# A minibinder against a gammaproteobacterial single-stranded DNA-binding protein

Target, a single-stranded DNA-binding protein from Gammaproteobacteria: MASRGINKVILVGNLGQDPEVRYMPNSNAVTTLSIATSESWRDKQTGEMKEQTEWHRVVLFGKLAEVASEYLRKGSQVYIEGQLRTRKWQDQHGQDRYSTEVVVNVNGSMQMLGSRQHSGSPSSDRKA

Starting design, a 64-residue minibinder: QSEVERSVERILARNPEEFDDWKRAFRKFARGDPMSEEDQVALAILVRMMSQEELEYFYREYVQ

A model of the two together, with the target as the first chain:
């Protein structure tokens, strides 16, 4: 059966902290990013500039996870294509939590953005 | 070690509905087997909840 609907997220934002990486026994990696996106506008009633920041959790697997953990830092800007996934779990205090994360799979992508663009060709080596 | 073990057991006790999914997702990822989108989400939550040491304990005791 074919998929119904579209589940696609595109983000351009900045890391709020260094990437968090976890390694599996086969050295395969999972990396989680906390990415901020911000919006600003002028309040019509007060004339003051307003700003709203939204935080997104992004999860990367395998090669992209390794690249992210190695090269991204707090403040780094990144382009993300992924999909929204929500799952229930209980935290360490026993409270129900619903986590919505952006998952980058084979149909998604991550590109580092910034002032350091090198002319060399990045390897697209597939190592898992 | 006993603190890591107790922490993992507490996490598992609080999330009984996730236990089988976490084992399956972790096992697939560790073997390099194809993962469904639900497997990826389950693994994402697991790594959010557990430190590296806790993941290593979970793998030894429940996954391999």
């Amino acid at each position: 059966m074919a998929s119904r609907g579209i589940n696609k997220v595109i983000l351009v934002g900045n890391l709020g902290q260094d990437p968090e990486v976890r390694y599996m026994p086969n050295s395969n990696a999972v990396t989680t990013l906390s990415i901020a996106t911000s919006e600003s506008w002028r309040d019509k009633q007060t004339g003051e500039m307003k700003e709203q920041t939204e935080w997104h959790r992004v999860v990367l697997f395998g090669k992209l996870a390794e690249v992210a953990s190695e090269y991204l830092r707090k403040g780094s800007q990144v382009y993300i294509e992924g999909q929204l996934r929500t799952r229930k779990w209980q935290d360490q205090h026993g409270q129900d939590r619903y986590s919505t994360e952006v998952v980058v799979n084979v149909n998604g992508s991550m590109q580092m953005l910034g002032s350091r663009q090198h002319s060399g060709s990045p390897s697209s080596d597939r190592k898992a | 070690q006993s603190e890591v073990e107790r922490s993992v057991e507490r996490i598992l006790a609080r999330n009984p509905e996730e236990f089988d999914d976490w084992k399956r997702a972790f096992r697939k990822f560790a073997r390099g087997d194809p993962m469904s989108e639900e497997d990826q989400v389950a693994l994402a939550i697991l790594v959010r909840m557990m430190s590296q040491e806790e993941l290593e304990y979970f793998y030894r005791e429940y996954v391999q």

## The site

The site lay across the target's strands and adjoining loops. Target Met24, Val30, Val59 and Phe61 offered a hydrophobic surface, while Arg85 and Arg87 formed a basic patch near Trp89. Binder helices 2 and 3 made most of the contacts, with helices 1 and 4 at the edges. All structures and binding effects here were computed, not measured.

## The helix 4 edge and the basic patch

Round 1 introduced p.Leu55Ile, and predicted affinity stayed about the same. In helix 4, leucine had rested against target Arg22, and isoleucine also reached target Met24. The extra contact from this similar side chain brought no evident benefit, so the starting design remained the running best.

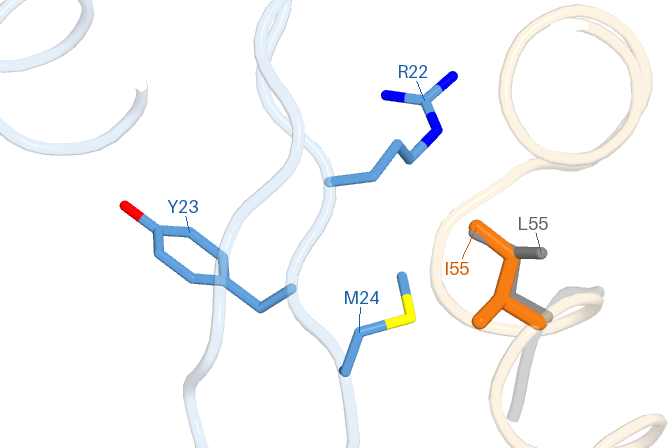
The p.Leu55Ile swap beside target Arg22, Tyr23 and Met24, with the old side chain gray, the new one orange and target residues blue. The close-ups each come from a single predicted structure, whose polar contacts are dashed; a bond that most other predictions lack is treated as absent in the text.

In round 2, p.Val41Ala ranked better and became the running best. This helix 3 position touched target Arg85 and Arg87 both before and after, and binder Glu38 gained a salt bridge to Arg87. Alanine is smaller than valine and favors helices more, so it may have let the helix settle against the arginines.

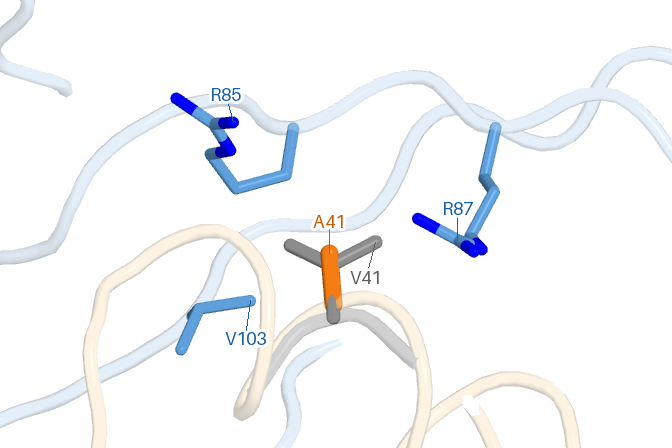
The p.Val41Ala swap with target Arg85, Arg87 and Val103.

Round 3 combined p.Phe26Asn + p.Ala30Ile + p.Ala41Leu, for a large predicted loss. In helix 2, Phe26 had covered target Met24 and Pro25, and the Ala30 backbone had hydrogen-bonded to target Asn26. The variant could not be placed reliably, leaving its contacts unknown. Losing an aromatic ring or crowding the arginines at position 41 could have contributed, but neither was isolated.

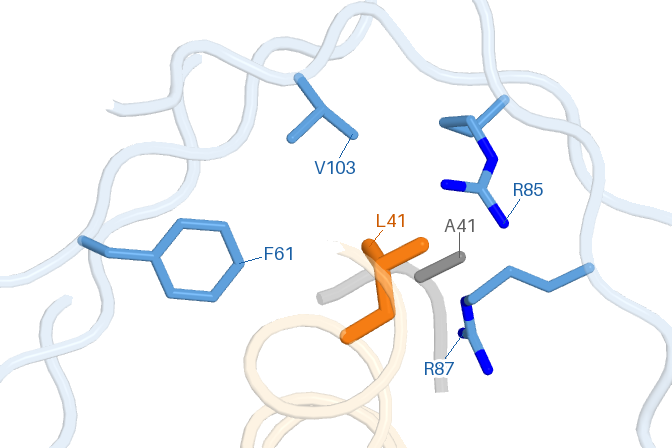
The p.Ala41Leu swap with target Phe61, Arg85, Arg87 and Val103.

With p.Arg31Asn + p.Glu37Phe + p.Val47Ala, round 4 ranked worse. Position 31 in helix 2 only grazed target Asn26 in either form. In helix 3, Phe37 traded glutamate's hydrogen bond to target Gln83 and salt bridge to Arg85 for packing against those residues and Val103. Ala47 scarcely reached target Arg22 and Val30, which valine had contacted. That lost packing was a plausible cost, though the swaps could not be separated.

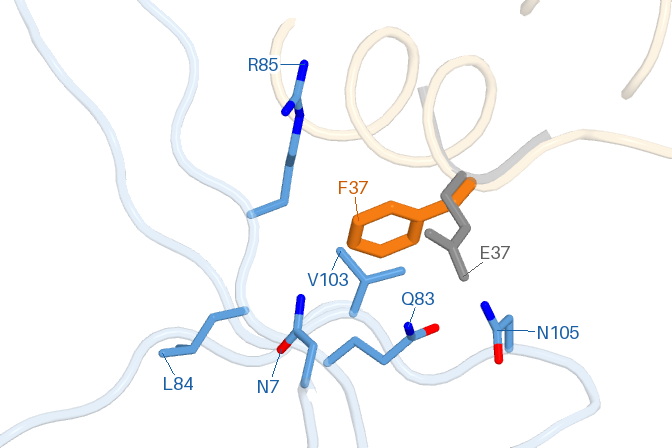
The p.Glu37Phe swap among target Gln83, Arg85, Val103 and Asn105.

## The end of helix 3 and its loop

Predicted affinity decreased in round 5 with p.Met49Arg. Both side chains lay against target Trp89, but binder Phe29 lost a backbone hydrogen bond to target Asn26. Neutral methionine may have suited the indole ring better than another positive charge on an already basic face.

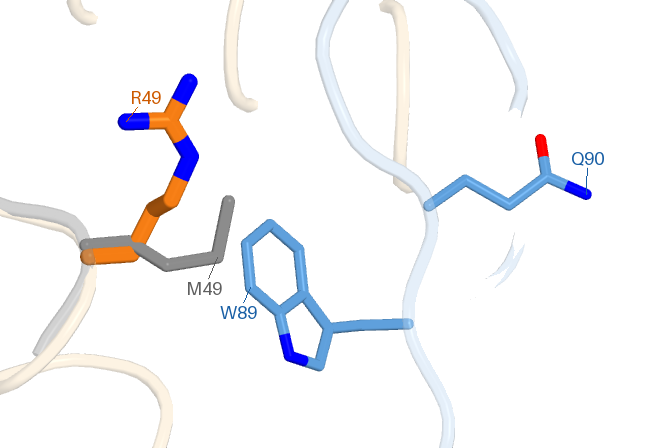
The p.Met49Arg swap next to target Trp89 and Gln90.

Round 6 made p.Met50Tyr and ranked worse. The backbone of this loop residue had hydrogen-bonded to target Arg22, which tyrosine only brushed. Binder Arg10, Asn15 and Gln40 gained contacts with target Gln92, Trp89 and Asn105, respectively, without compensating. The ring may have fitted the binder's own loop poorly.

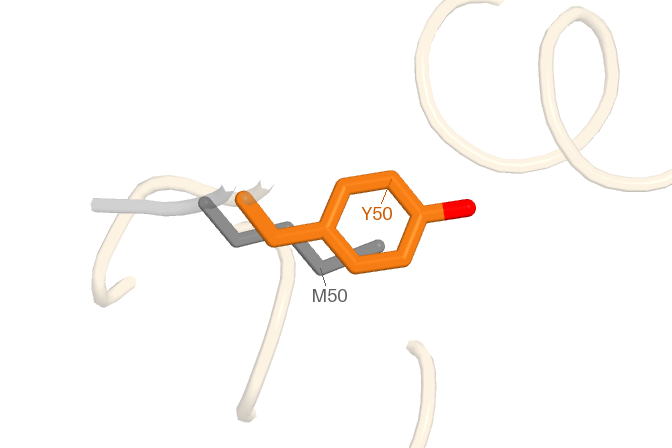
The p.Met50Tyr swap, with no target residue near enough to draw.

## Helix 2 and the start of helix 3

In round 7, p.Phe29Tyr produced a large predicted gain and became the running best. The helix 2 ring kept its contacts with target Met24, Asn28, Ala29, Val30 and Phe61, and the backbone kept its bond to Asn26. Tyrosine added hydrogen bonds to the backbone of target Ala29 and Gly62, while its own backbone bonded to Asn28. Its hydroxyl probably satisfied polar groups bordering the hydrophobic surface without sacrificing ring packing. Nearby, binder Gln40 shifted from target Val103 to a hydrogen bond with Asn105, and binder Leu43 lost touch with target Val30.

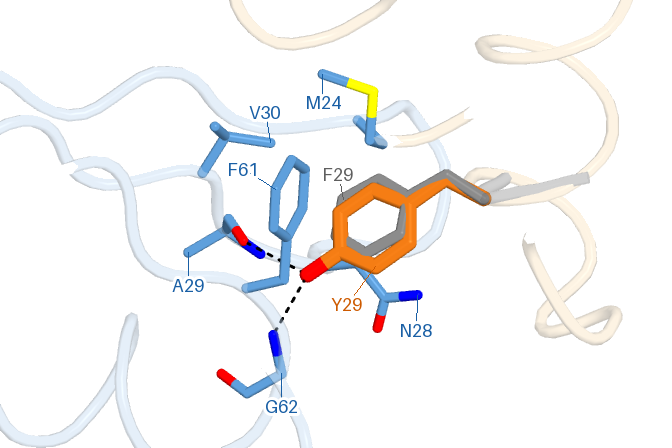
The p.Phe29Tyr swap among target Met24, Asn28, Ala29, Val30, Phe61 and Gly62.

Round 8 brought p.Ala30Ser + p.Glu37Met + p.Glu38Asp, and predicted affinity increased, so all were carried forward. Ser30 preserved the backbone bond to target Asn26. Met37 exchanged glutamate's polar bonds for packing against target Gln83, Arg85 and Val103, while the salt bridge from position 38 moved from target Arg87 to Arg85. Asp38 may thus have taken over the charge pairing that Glu37 gave up. No swap could be credited alone, particularly as Phe37 had touched the same residues in a worse design.

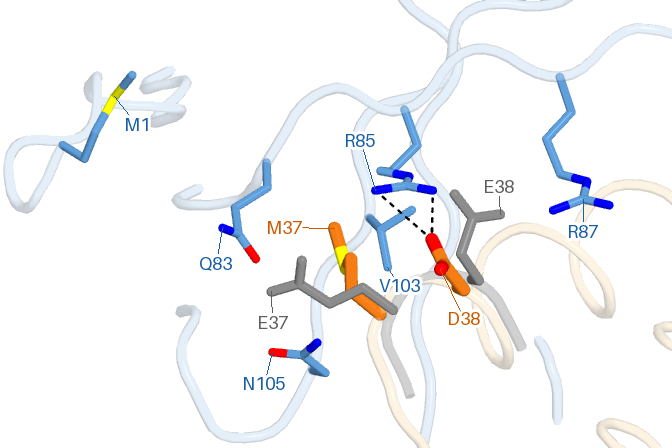
The p.Glu37Met + p.Glu38Asp swaps near target Gln83, Arg85, Arg87 and Val103.

## Around target Arg87

The round 9 design, p.Trp22Phe + p.Gln40Met + p.Ala41Phe, ranked worse. Binder position 22 in helix 2 had no lasting target contact in either form. In helix 3, Met40 still touched target Phe61, Val103 and Asn105 but could not keep glutamine's hydrogen bond to Asn105, and Phe41 kept target Arg85 while losing Arg87. Either loss could have mattered, despite a new contact between binder Met37 and target Asn105.

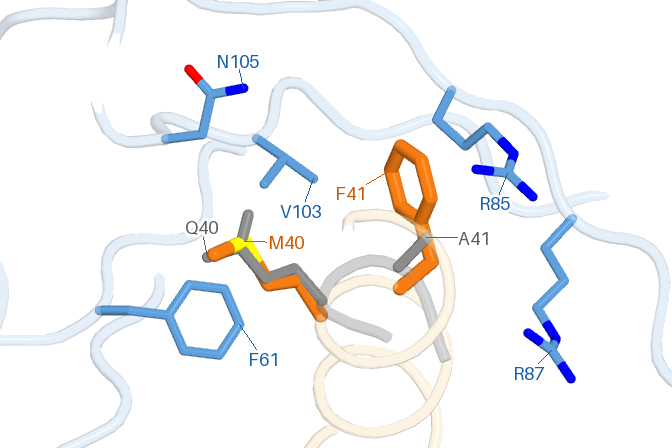
The p.Gln40Met + p.Ala41Phe swaps with target Phe61, Arg85, Arg87, Val103 and Asn105.

For p.Glu18Lys + p.Phe26Leu + p.Ala41Pro in round 10, predicted affinity decreased sharply. In helix 2, Lys18 replaced a salt bridge to target Arg87 with a nearby like charge, although it bonded to the backbone of target Lys88. Leu26 held target Met24 but lost Pro25. Pro41 still met both arginines, yet proline can distort a helix, perhaps explaining why binder Met37 left target Gln83 and Val103. Any of these swaps could have contributed.

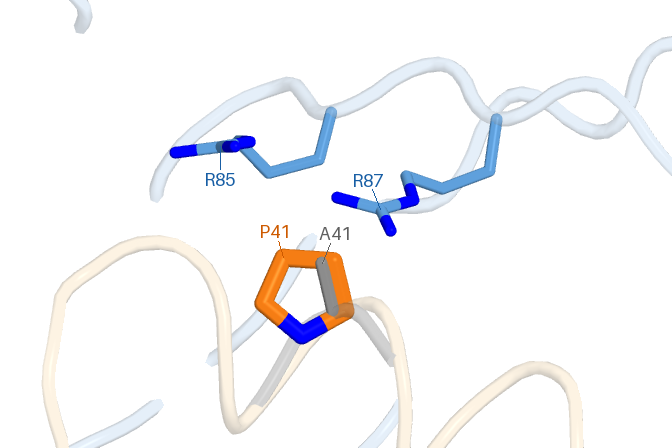
The p.Ala41Pro swap beside target Arg85 and Arg87.

Round 11, p.Ala42Ser + p.Ile45Phe + p.Met50Phe, ranked far worse. In helix 3, Ser42 turned a packing contact with target Arg87 into a hydrogen bond, and Phe45 met Arg87 and Trp89 as isoleucine had. Phe50 retained the backbone bond to target Arg22. Elsewhere, binder Arg14 and Asn15 lost their bonds to the backbone of target Gln92 and Gln90, and binder Asp21 lost its salt bridge to Arg87. Added bulk may have displaced that flank.

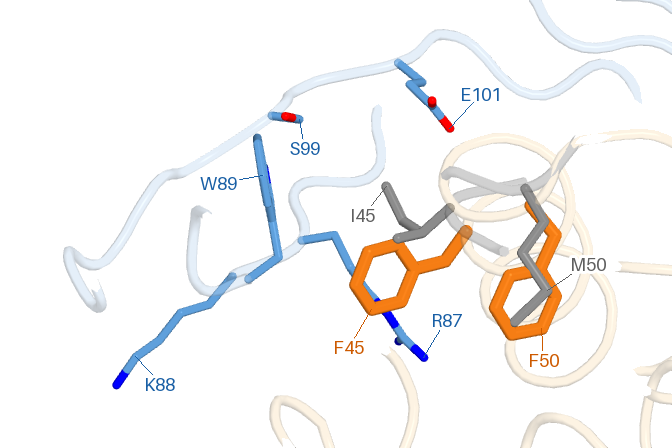
The p.Ile45Phe + p.Met50Phe swaps, with target Arg87, Lys88, Trp89, Ser99 and Glu101.

Round 12 made p.Ala41Phe alone, and the predicted loss was large. The ring touched target Thr86 as well as alanine's partners, Arg85 and Arg87. However, binder Asn15 lost its bond to target Gln90, and binder Ile45 parted from target Trp89. Together with the earlier gain from valine to alanine, this suggested a tight space where bulk disturbed surrounding contacts.

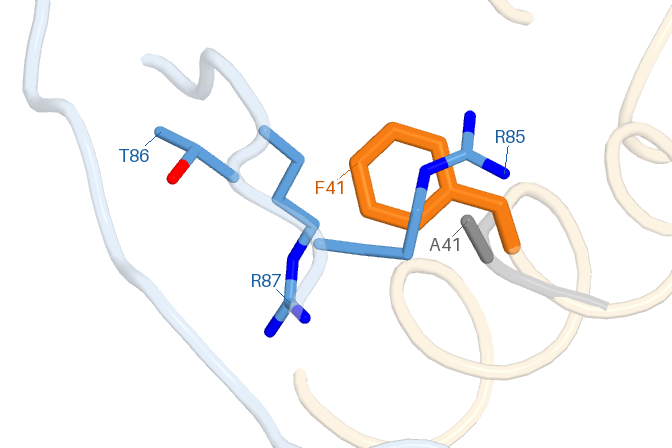
The p.Ala41Phe swap against target Arg85, Thr86 and Arg87.

## The hydrophobic surface and its rim

In round 13, p.Tyr29Ala + p.Leu43Ala + p.Ala44Leu ranked far worse. No dependable binding arrangement emerged. The swaps removed Tyr29's ring and hydroxyl, shortened the helix 3 side chain touching target Phe61, and enlarged the one facing target Val59. Stripping the hydrophobic center while possibly crowding it was a likely cause, though each swap's share was unknown.

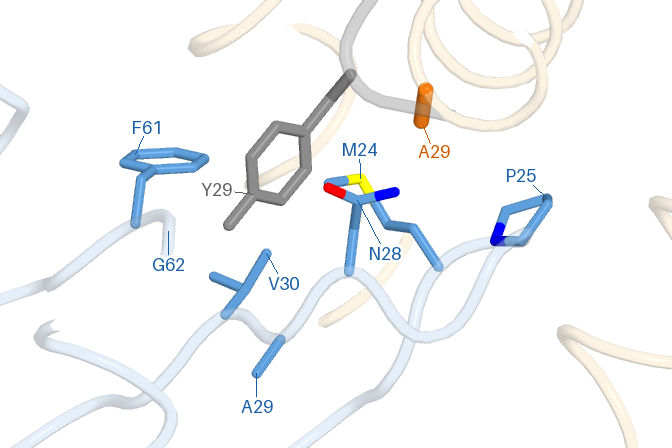
The p.Tyr29Ala swap with target Met24, Asn28, Ala29, Val30, Phe61 and Gly62.

A predicted loss followed p.Ser30Tyr in round 14. Tyrosine kept this helix 2 position's backbone bond to target Asn26 and added packing against Pro25 and Asn26. The contacts did not explain the result, though a large ring may have been awkward beside that loop.

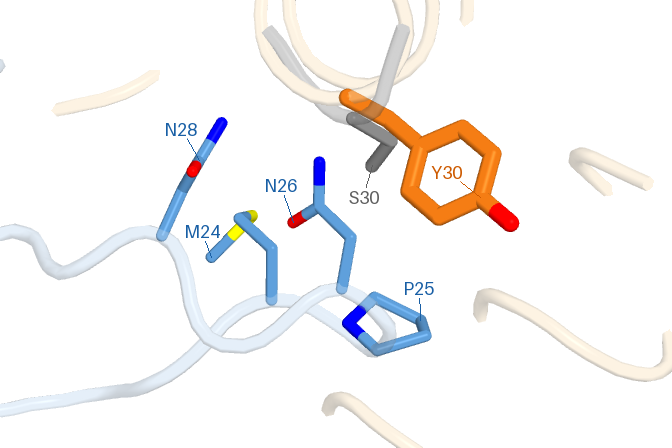
The p.Ser30Tyr swap near target Met24, Pro25, Asn26 and Asn28.

## The flanks

Round 15 isolated p.Met50Phe, which decreased predicted affinity. The loop's backbone bond to target Arg22 survived, while binder Arg48 lost its packing against target Arg57. Since tyrosine and phenylalanine both fared worse, losing the Arg22 bond could not be the shared explanation. An indirect effect of the rings on the loop seemed more likely.

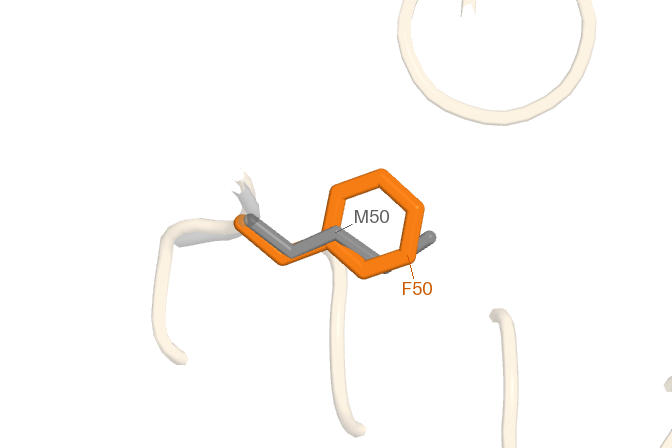
The p.Met50Phe swap, with no target residue close enough to show.

On its own in round 16, p.Trp22Phe left the ranking essentially unchanged and was not kept. Neither ring made persistent target contact from helix 2. This suggested that the round 9 loss arose at position 40, position 41 or both.

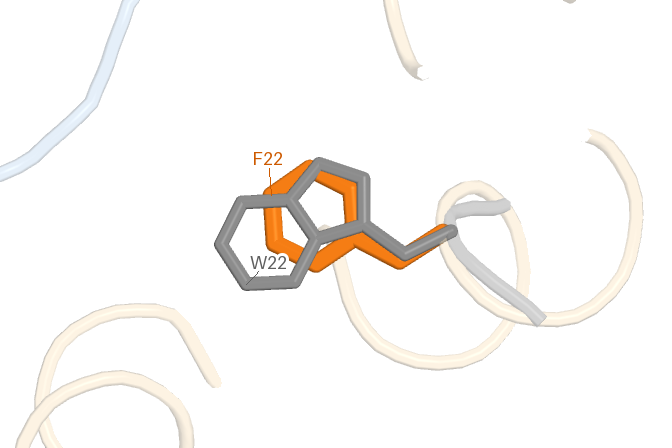
The p.Trp22Phe swap, with no target residue within drawing distance.

Round 17 introduced p.Glu18Gln, with no clear predicted gain or loss, and Glu18 stayed. The helix 2 salt bridge to target Arg87 became a hydrogen bond, while binder Asp38 gained a salt bridge to that arginine. The neighboring acid may have compensated for the missing charge.

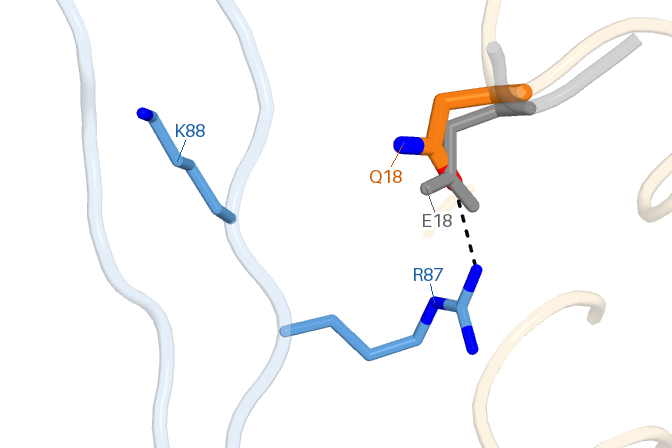
The p.Glu18Gln swap beside target Arg87 and Lys88.

## What the target wants

The overall best was the round 8 design, carrying p.Phe29Tyr + p.Ala30Ser + p.Glu37Met + p.Glu38Asp + p.Val41Ala. It ranked far better than the start, and its interface was predicted with confidence.

Final design: QSEVERSVERILARNPEEFDDWKRAFRKYSRGDPMSMDDQAALAILVRMMSQEELEYFYREYVQ

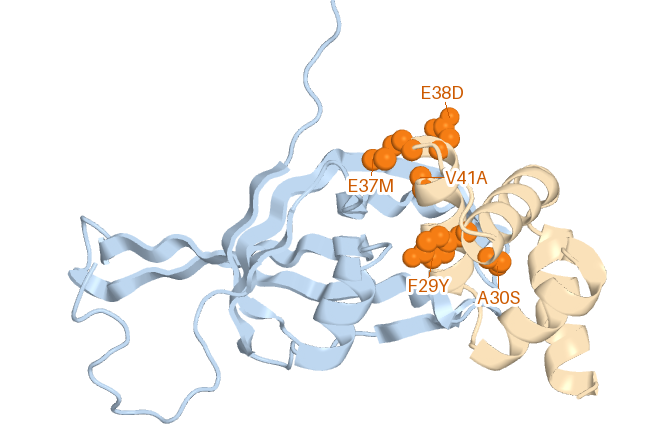
The final complex, with the target pale blue, the binder pale orange and side chains that differ from the start shown as orange spheres.

The predictions most clearly favored tyrosine at binder position 29, combining hydrophobic packing with hydrogen bonds to the target backbone, and small alanine at 41, against target Arg85 and Arg87. Ser30, Met37 and Asp38 were favored as a group. Acidic binder residues at 18, 21 and 38 complemented the arginines, although neutral glutamine was tolerated at 18.

The favored design also retained hydrophobic Phe26, Leu43, Ile45 and Val47, small Ala44, and Gln40 as a hydrogen-bonding partner for target Asn105. These binder positions were changed only in combinations, so their individual needs remained uncertain. Binder Arg48, paired with target Glu101 and Ser99, was never varied.

The predictions argued against bulk at binder position 41, tyrosine at 30, and replacing methionine with arginine at 49 or an aromatic ring at 50. Proline at 41 and lysine at 18 were suspect, though never isolated. Extra contact alone did not ensure a predicted gain, and the strongest improvement came from adding hydrogen bonds to a ring that already fitted.